# A minibinder against a Bacteroidota Aha1-like domain

A tyrosine on one of the target's helices sat at the center of this site, ringed by hydrophobic side chains from a 64-residue minibinder. The target was an Activator of Hsp90 ATPase homologue 1/2-like C-terminal domain-containing protein from Bacteroidota.

Target sequence: MPNIHHFILIGSSKEKVFDALSSQSGLSAWWTPHTKTSSELGSIARFSFGPEYFKDMKITKLRPFEEVQWQCIAGAQEWIGTTITFQLISGNKEVLRKMHPEIEGQIEQLVYDSGTLLMFHHEGWSSYSPMFAECNYTWGQFLRSLKLLCETGKGKPWPHQHRI

Starting binder: MKYKEKAEKNPEERNRRLNKYAYERMGDGAALVFQDPELPVEVKIYIAKNFVGVTDEELDEIVE

The predicted pose of the binder on its target:
């Protein structure tokens, strides 16, 4: 099954990253300013990227400071039924290096001795379509926006994510 | 095209070079796309060309 995977190291606490992933003010600051969410397990959040382009995401997991998971129930046809998972692990550089040696390049750039690893998955795609490829790229940009928000206080949500 | 032939023969080296180039152009988040060993090299090349702006000439140089 085609899956989008991004592992991004954020120089901030897991509490700050979790708030950015779950609250309306947080999501609005890094992903899209047109976010409507009650932030409750089982509720449906709406994320809009223009007048007729939206994603309705059911909140299926909300584990404080550890995990946020959504399932797409409406919007873009290829997204419907897919699952998005954000998993958070905090640690110092040596712990993170042992767990995930593939992120060594990001660990080297971390200013402080510790950080939060966000493990992002967008799973359940039916094929390696042009939309899959585009979303793979744009999730990288938006996760960079999230990193910027958590590290500096200001993200670059849609439509300005290209300017990071 | 030369980079497609080389990528098929030595996929780990192609992935490494593509990851380095993507990191230099797009930063950490995008570089992780190219580190995924389960992502087909054809999809990585498509992303590189259509969204990163890598030319065919640059791809040939990356895989050399």
């Amino acid at each position: 099954m085609p899956n989008i995977h991004h592992f991004i190291l954020i120089g901030s606490s897991k509490e700050k990253v979790f708030d950015a992933l779950s609250s309306q003010s947080g999501l609005s600051a890094w992903w899209t300013p047109h976010t409507k969410t009650s932030s409750e397990l089982g509720s449906i959040a709406r994320f809009s990227f223009g007048p007729e382009y939206f994603k309705d995401m059911k909140i299926t997991k909300l584990r404080p400071f550890e995990e946020v998971q959504w399932q797409c129930i409406a919007g873009a046809q290829e997204w419907i039924g897919t699952t998005i998972t954000f998993q958070l692990i905090s640690g110092n550089k040596e712990v993170l290096r042992k767990m995930h040696p593939e992120i060594e390049g990001q660990i080297e750039q971390l200013v402080y001795d510790s950080g939060t690893l966000l493990m992002f998955h967008h799973e359940g795609w039916s094929s390696y379509s042009p939309m899959f490829a585009e979303c793979n790229y744009t999730w990288g940009q938006f996760l960079r926006s999230l990193k910027l928000l958590c590290e500096t206080g200001k993200g670059k949500p849609w439509p300005h994510q290209h300017r990071i | 095209m030369k980079y497609k032939e080389k990528a098929e023969k030595n996929p780990e080296e192609r992935n490494r070079r593509l990851n380095k180039y993507a990191y230099e152009r797009m930063g950490d988040g995008a570089a992780l796309v190219f580190q995924d060993p389960e992502l087909p090299v054809e999809v990585k090349i498509y992303i590189a060309k259509n969204f990163v702006g890598v030319t065919d000439e640059e791809l040939d140089e990356i895989v050399e």

Every structure and every effect on binding here came from a computational prediction, and none was measured.

That tyrosine was target Y137, met by binder M26, I47, F51 and V52. The binder's helix 4 ran along target A133 and N136, its helix 3 lay against the strand carrying target H6 and I8, and the loop between them reached target H5, Y128 and F132. Each variant was made by editing the current lead, the best binder so far, and its edits were carried forward only if it outranked that lead.

## Helix 3 and the target's strand

In L32K/Q35Y, the original leucine rested on target H6 and I8, while the glutamine grazed target E102. The pair was predicted to disfavor binding. K32 only brushed target Q106, and Y35 found no stable partner. Losing nonpolar cover over the strand was a plausible cause, though the edits were not separated.

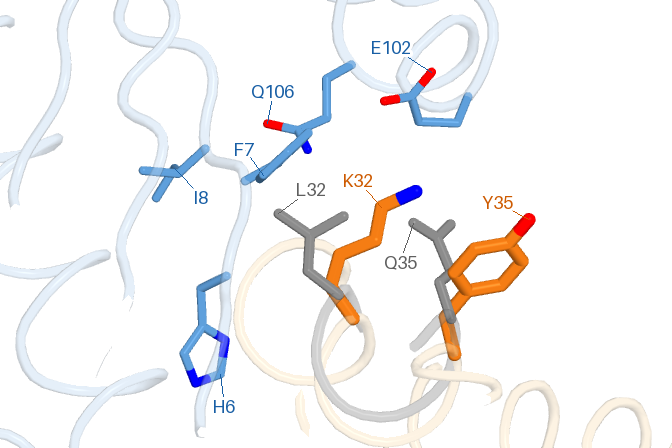
L32K/Q35Y near target H6, F7, I8, E102 and Q106, with old side chains gray, new ones orange and target residues blue. Dashes in these pictures mark polar contacts in a single prediction; the text goes by what most predictions agree on, which may be fewer bonds.

R14L/G29L changed a helix 2 arginine with no lasting target contact and a helix 3 glycine that just reached target H6 and G140. Predicted binding rose sharply, and this became the current lead. L29 lay across target Y137, G140, Q141 and R144, while binder V43 gained target A133 and binder Y46 gained target P130. A glycine leaves room on a helix face, and L29 probably filled that room over G140. L14 made no steady contact, but its share was never isolated.

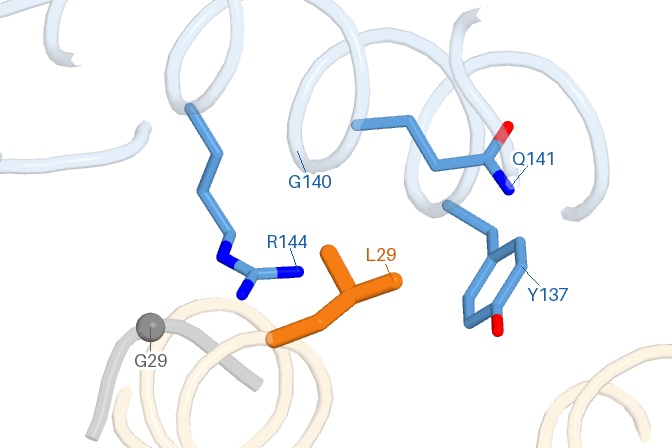
G29L beside target Y137, G140, Q141 and R144, with the old binder laid onto the new pose.

## The loop and its flanking helices

E38D/F51A shortened a loop glutamate that skimmed target H5 and Y128 and removed a helix 4 ring lying against target E134 and Y137. The computed call was affinity-reducing. D38 still skimmed Y128, and A51 kept only Y137. Binder Y46 gained a hydrogen bond to target E134, apparently too little to replace the lost packing.

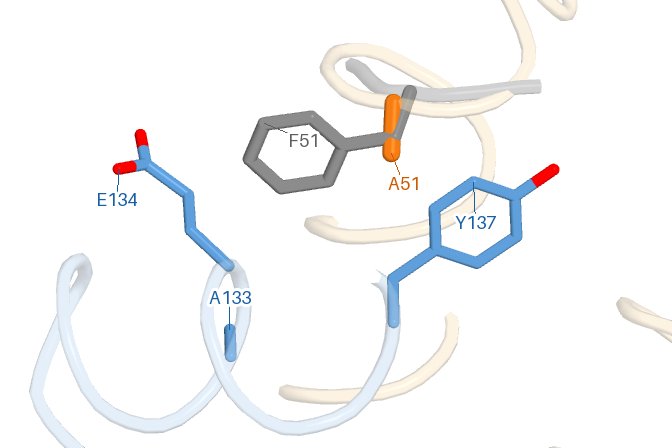
F51A beside target A133, E134 and Y137.

L39M altered the loop leucine seated on target F132. As modeled, it appeared to impair binding. Methionine only grazed target F132 and N136, and binder V43 lost target A133, suggesting that the branched leucine fitted better than a flexible chain of similar size.

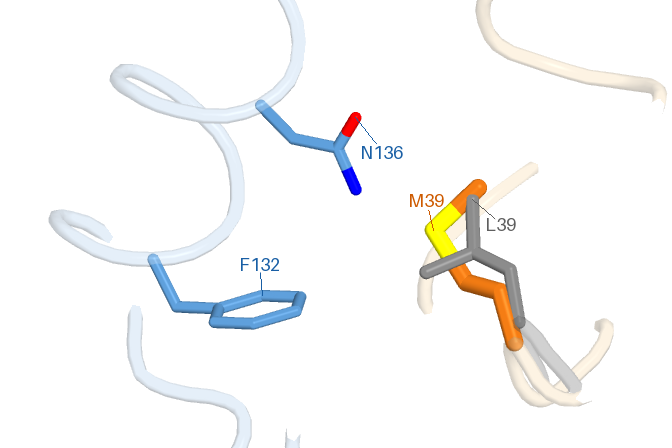
L39M beside target F132 and N136.

L29D/F51L replaced the leucine spanning target Y137 to R144 and the ring on target E134 and Y137. Together they were predicted to disfavor binding. L51 kept both partners. D29 and binder D28 formed salt bridges with target R144, but D29 left Y137 and G140, and the ion pairs may not have repaid that loss.

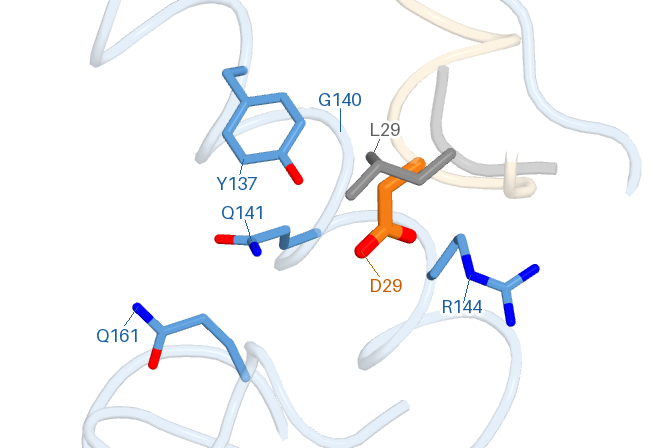
L29D among target Y137, G140, Q141, R144 and Q161.

D36P/F51R exchanged the loop aspartate hydrogen-bonded to target H5, along with the same ring. Computed binding dropped steeply. P36 touched H5 without the hydrogen bond, and R51 kept its neighbors while forming a salt bridge to target E134. Proline may have constrained the loop, or a charge may have sat poorly against target Y137.

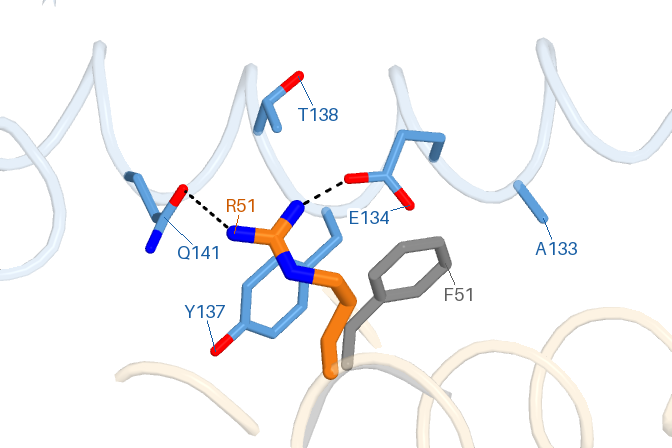
F51R among target A133, E134, Y137, T138 and Q141.

## Along the target's helix

V33L/Y46I involved a helix 3 valine on target H6 and a helix 4 tyrosine covering target P130 and A133. The prediction classed it as affinity-reducing. L33 shifted to target Y137, I46 scarcely reached A133, and binder V52 lost Y137. Isoleucine probably lacked the ring's reach, although the larger residue at 33 could also have disturbed the packing.

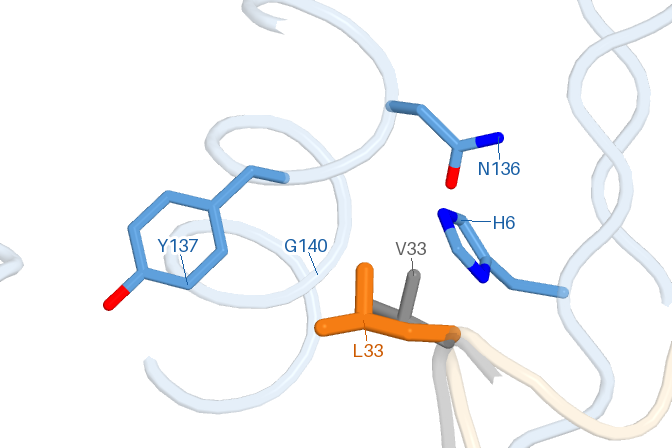
V33L among target H6, N136, Y137 and G140.

L29Y/Y46L put a ring in place of the leucine over target G140 and removed the one over target P130 and A133. In the model, it appeared to impair binding severely. Y29 held only target Q141 and R144, and L46 only A133. Too much bulk at 29 and too little at 46 were both possible explanations.

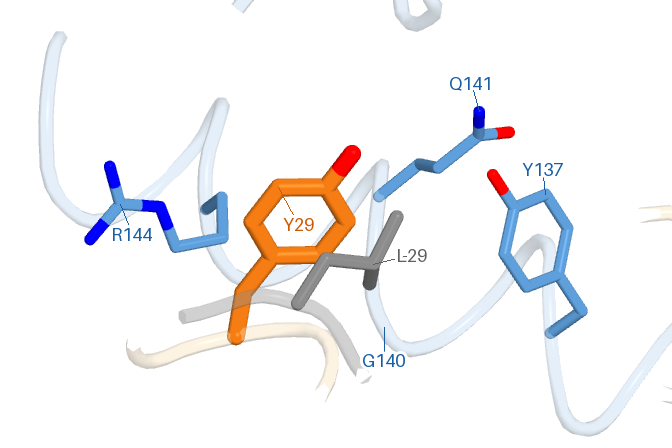
L29Y beside target Y137, G140, Q141 and R144.

P37S/F51L changed a loop proline that grazed target H5 and the phenylalanine on target E134 and Y137. Its predicted influence was neutral, so the current lead stayed. S37 had no steady contact, while L51 retained both partners, suggesting that a large aliphatic side chain could stand in for the ring.

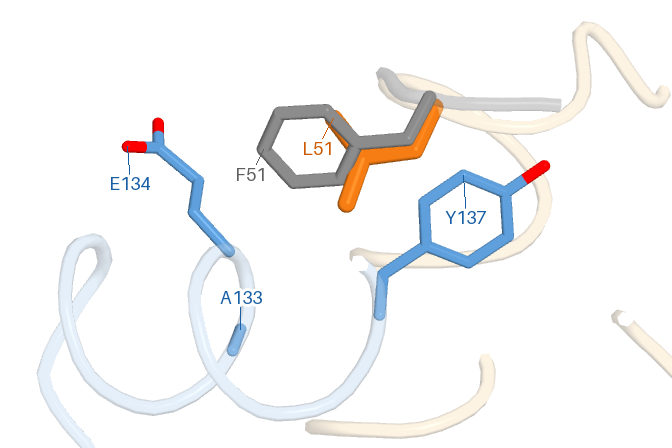
F51L beside target A133, E134 and Y137.

L29Q alone replaced the leucine contacting target Y137, G140, Q141 and R144. Predicted binding stayed about level, and leucine was kept. Glutamine held just Q141 and R144, so losing Y137 and G140 could not by itself explain the earlier aspartate and tyrosine variants. An uncharged chain of moderate size may have been enough.

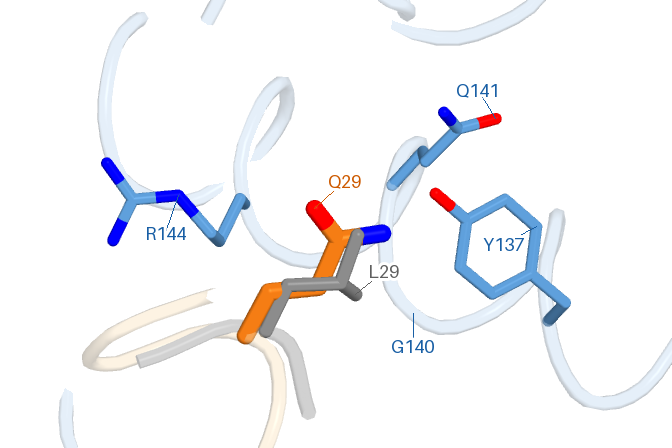
L29Q beside target Y137, G140, Q141 and R144.

L29Y/Y46H again altered that leucine and the tyrosine over target P130 and A133. It was computed to be strongly affinity-reducing. Y29 touched target G140, Q141 and R144, while H46 hardly met A133. Both Y29 variants also thinned the contacts at binder position 46, so the blame could not be assigned.

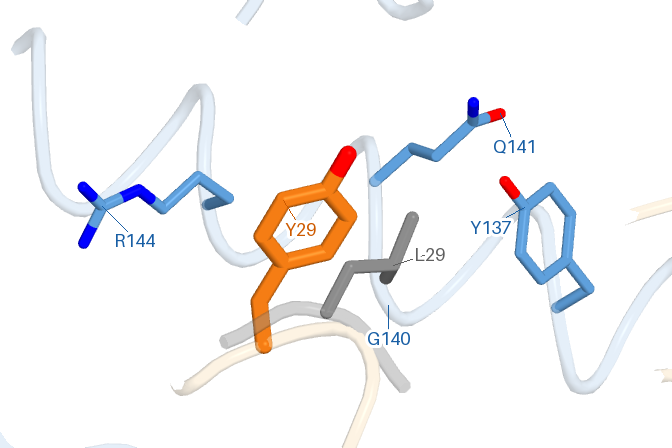
L29Y with target Y137, G140, Q141 and R144.

F51Y added a hydroxyl to the ring against target E134 and Y137. Modeled binding appeared essentially unaffected, and the edit was not kept. Y51 held the same partners amid some shifts elsewhere, presumably because the ring still supplied the packing.

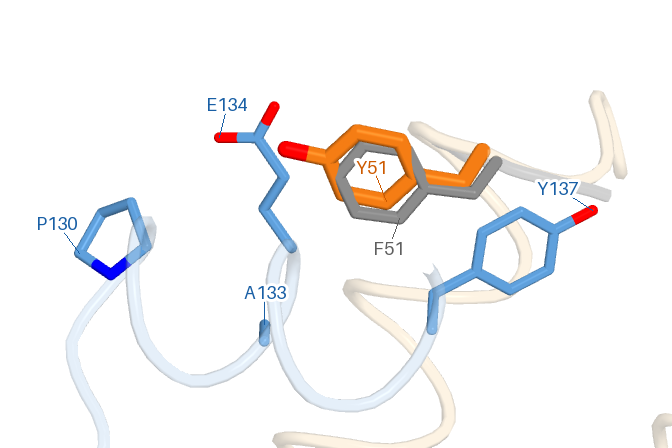
F51Y beside target P130, A133, E134 and Y137.

L39K/I47T made polar both the leucine on target F132 and the helix 4 isoleucine nestled among target A133, N136 and Y137. This was predicted to disfavor binding strongly. The binder could not be placed reliably, so no new contacts could be read. The pair probably stripped away part of the interface's hydrophobic core.

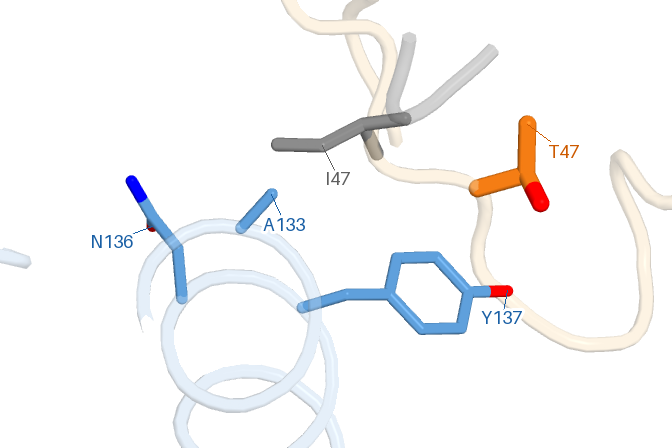
I47T near target A133, N136 and Y137, with the variant laid onto the earlier design's pose.

## The binding face and the scaffold behind it

A7L enlarged a helix 1 alanine that had no stable contact with the target. Predicted binding rose, making this the current lead. L7 had no such contact either, so the interface did not explain the gain.

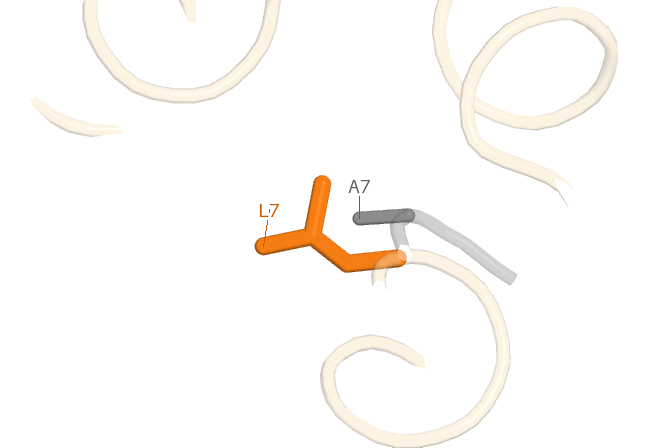
A7L, with no target residue close enough to be drawn.

F51A, now alone, removed a ring that in this lead touched target A133, E134 and Y137. The computed call was strongly affinity-reducing. Alanine reached only Y137. Since leucine and tyrosine had been tolerated, the position seemed to need hydrophobic bulk more than phenylalanine itself.

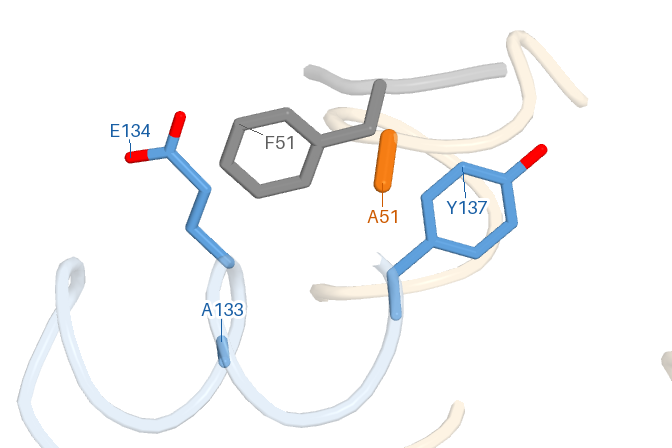
F51A with target A133, E134 and Y137.

P40E/Y46F replaced the loop proline resting on target Y128 and took the hydroxyl from the ring over target P130 and A133. The modeled pair appeared to impair binding. F46 kept both contacts whereas E40 held none, which pointed to the lost proline packing without proving it.

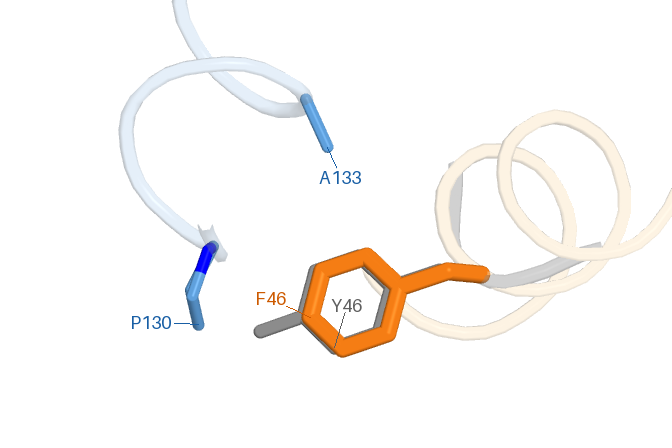
Y46F beside target P130 and A133.

N15S/V54I changed residues in helix 2 and the loop after helix 4, neither in steady contact with the target. The predicted influence was neutral, and neither edit was kept. Both new side chains likewise stayed off the interface.

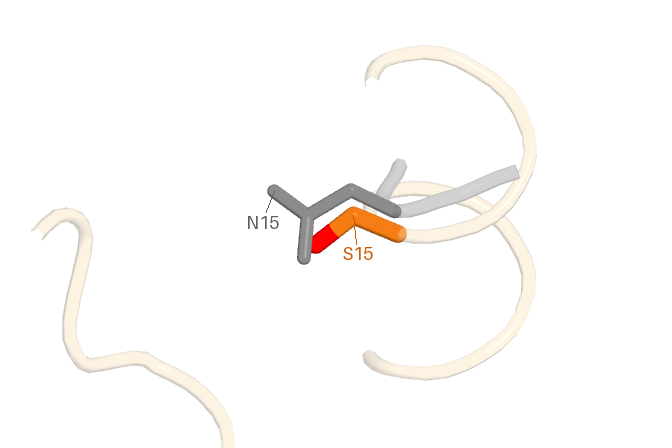
N15S, with no target residue near enough to be drawn.

L29D/Y46H revisited the leucine across target Y137 to R144 and the tyrosine on target P130 and A133. Computed binding dropped. D29 retained only R144, and H46 merely brushed the tyrosine's partners, so either the new charge or the smaller ring could have been responsible.

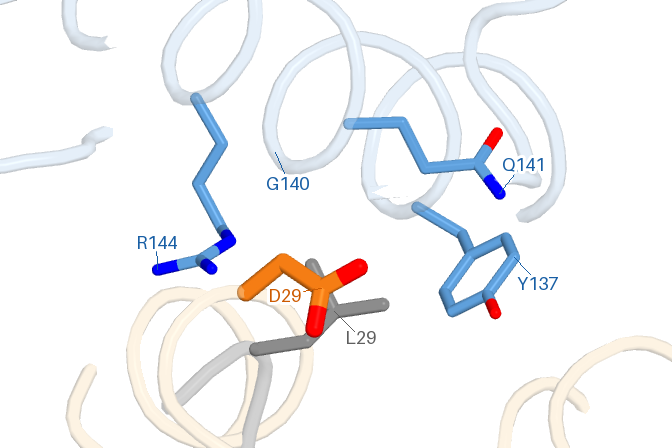
L29D beside target Y137, G140, Q141 and R144.

K6L/D36S replaced a helix 1 lysine lacking steady target contact and the loop aspartate, which here touched target H5 without a hydrogen bond. In the model it appeared to enhance binding, and it became the current lead. L6 stayed off the interface and S36 stayed on H5. Binder Q35 gained a hydrogen bond to the backbone of target F7, while binder V33 gained a backbone hydrogen bond to target N136 and contact with Y137. The smaller, neutral serine may have let helix 3 settle, though neither edit was tested alone.

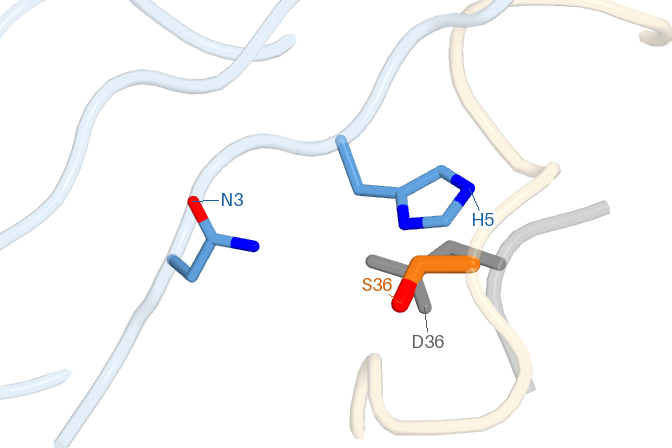
D36S beside target N3 and H5.

## The whole interface

The best design carried K6L/A7L/R14L/G29L/D36S and was predicted to bind far better than the start, with a confidently modeled interface.

Final binder: MKYKELLEKNPEELNRRLNKYAYERMGDLAALVFQSPELPVEVKIYIAKNFVGVTDEELDEIVE

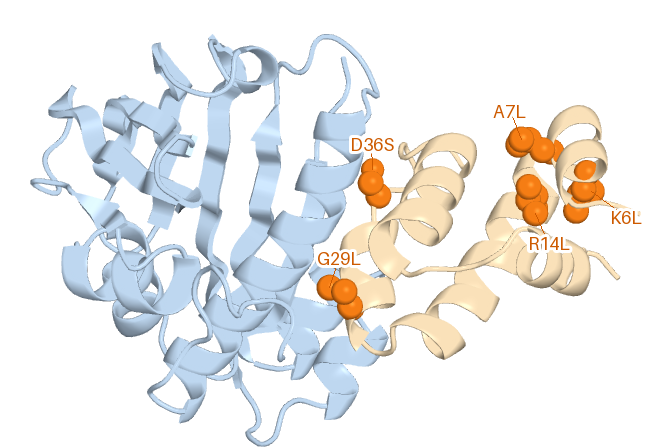
The final complex, with the target pale blue, the binder pale orange and side chains that differ from the start as orange spheres.

The predictions favored a hydrophobic cluster around target Y137 and A133, built from binder V33, V43, I47, F51 and V52, with phenylalanine, tyrosine or leucine at 51. Over target G140, they favored a medium, uncharged side chain at binder position 29, either leucine or glutamine. Binder L39 suited target F132. On the evidence of paired edits only, they also favored keeping binder Y46 on target P130, binder P40 on target Y128 and binder L32 on the target's strand, with serine at binder position 36. Leucine at binder position 7 helped for reasons the contacts did not show.

The clearest things to avoid were alanine at binder position 51 and methionine at 39. Variants with aspartate or tyrosine at 29, a new charge at 32, 40 or 51, proline at 36, or polar residues at both 39 and 47 also fared worse, though each held two edits. New salt bridges to target E134 or R144 did not rescue predicted binding in the variants that formed them.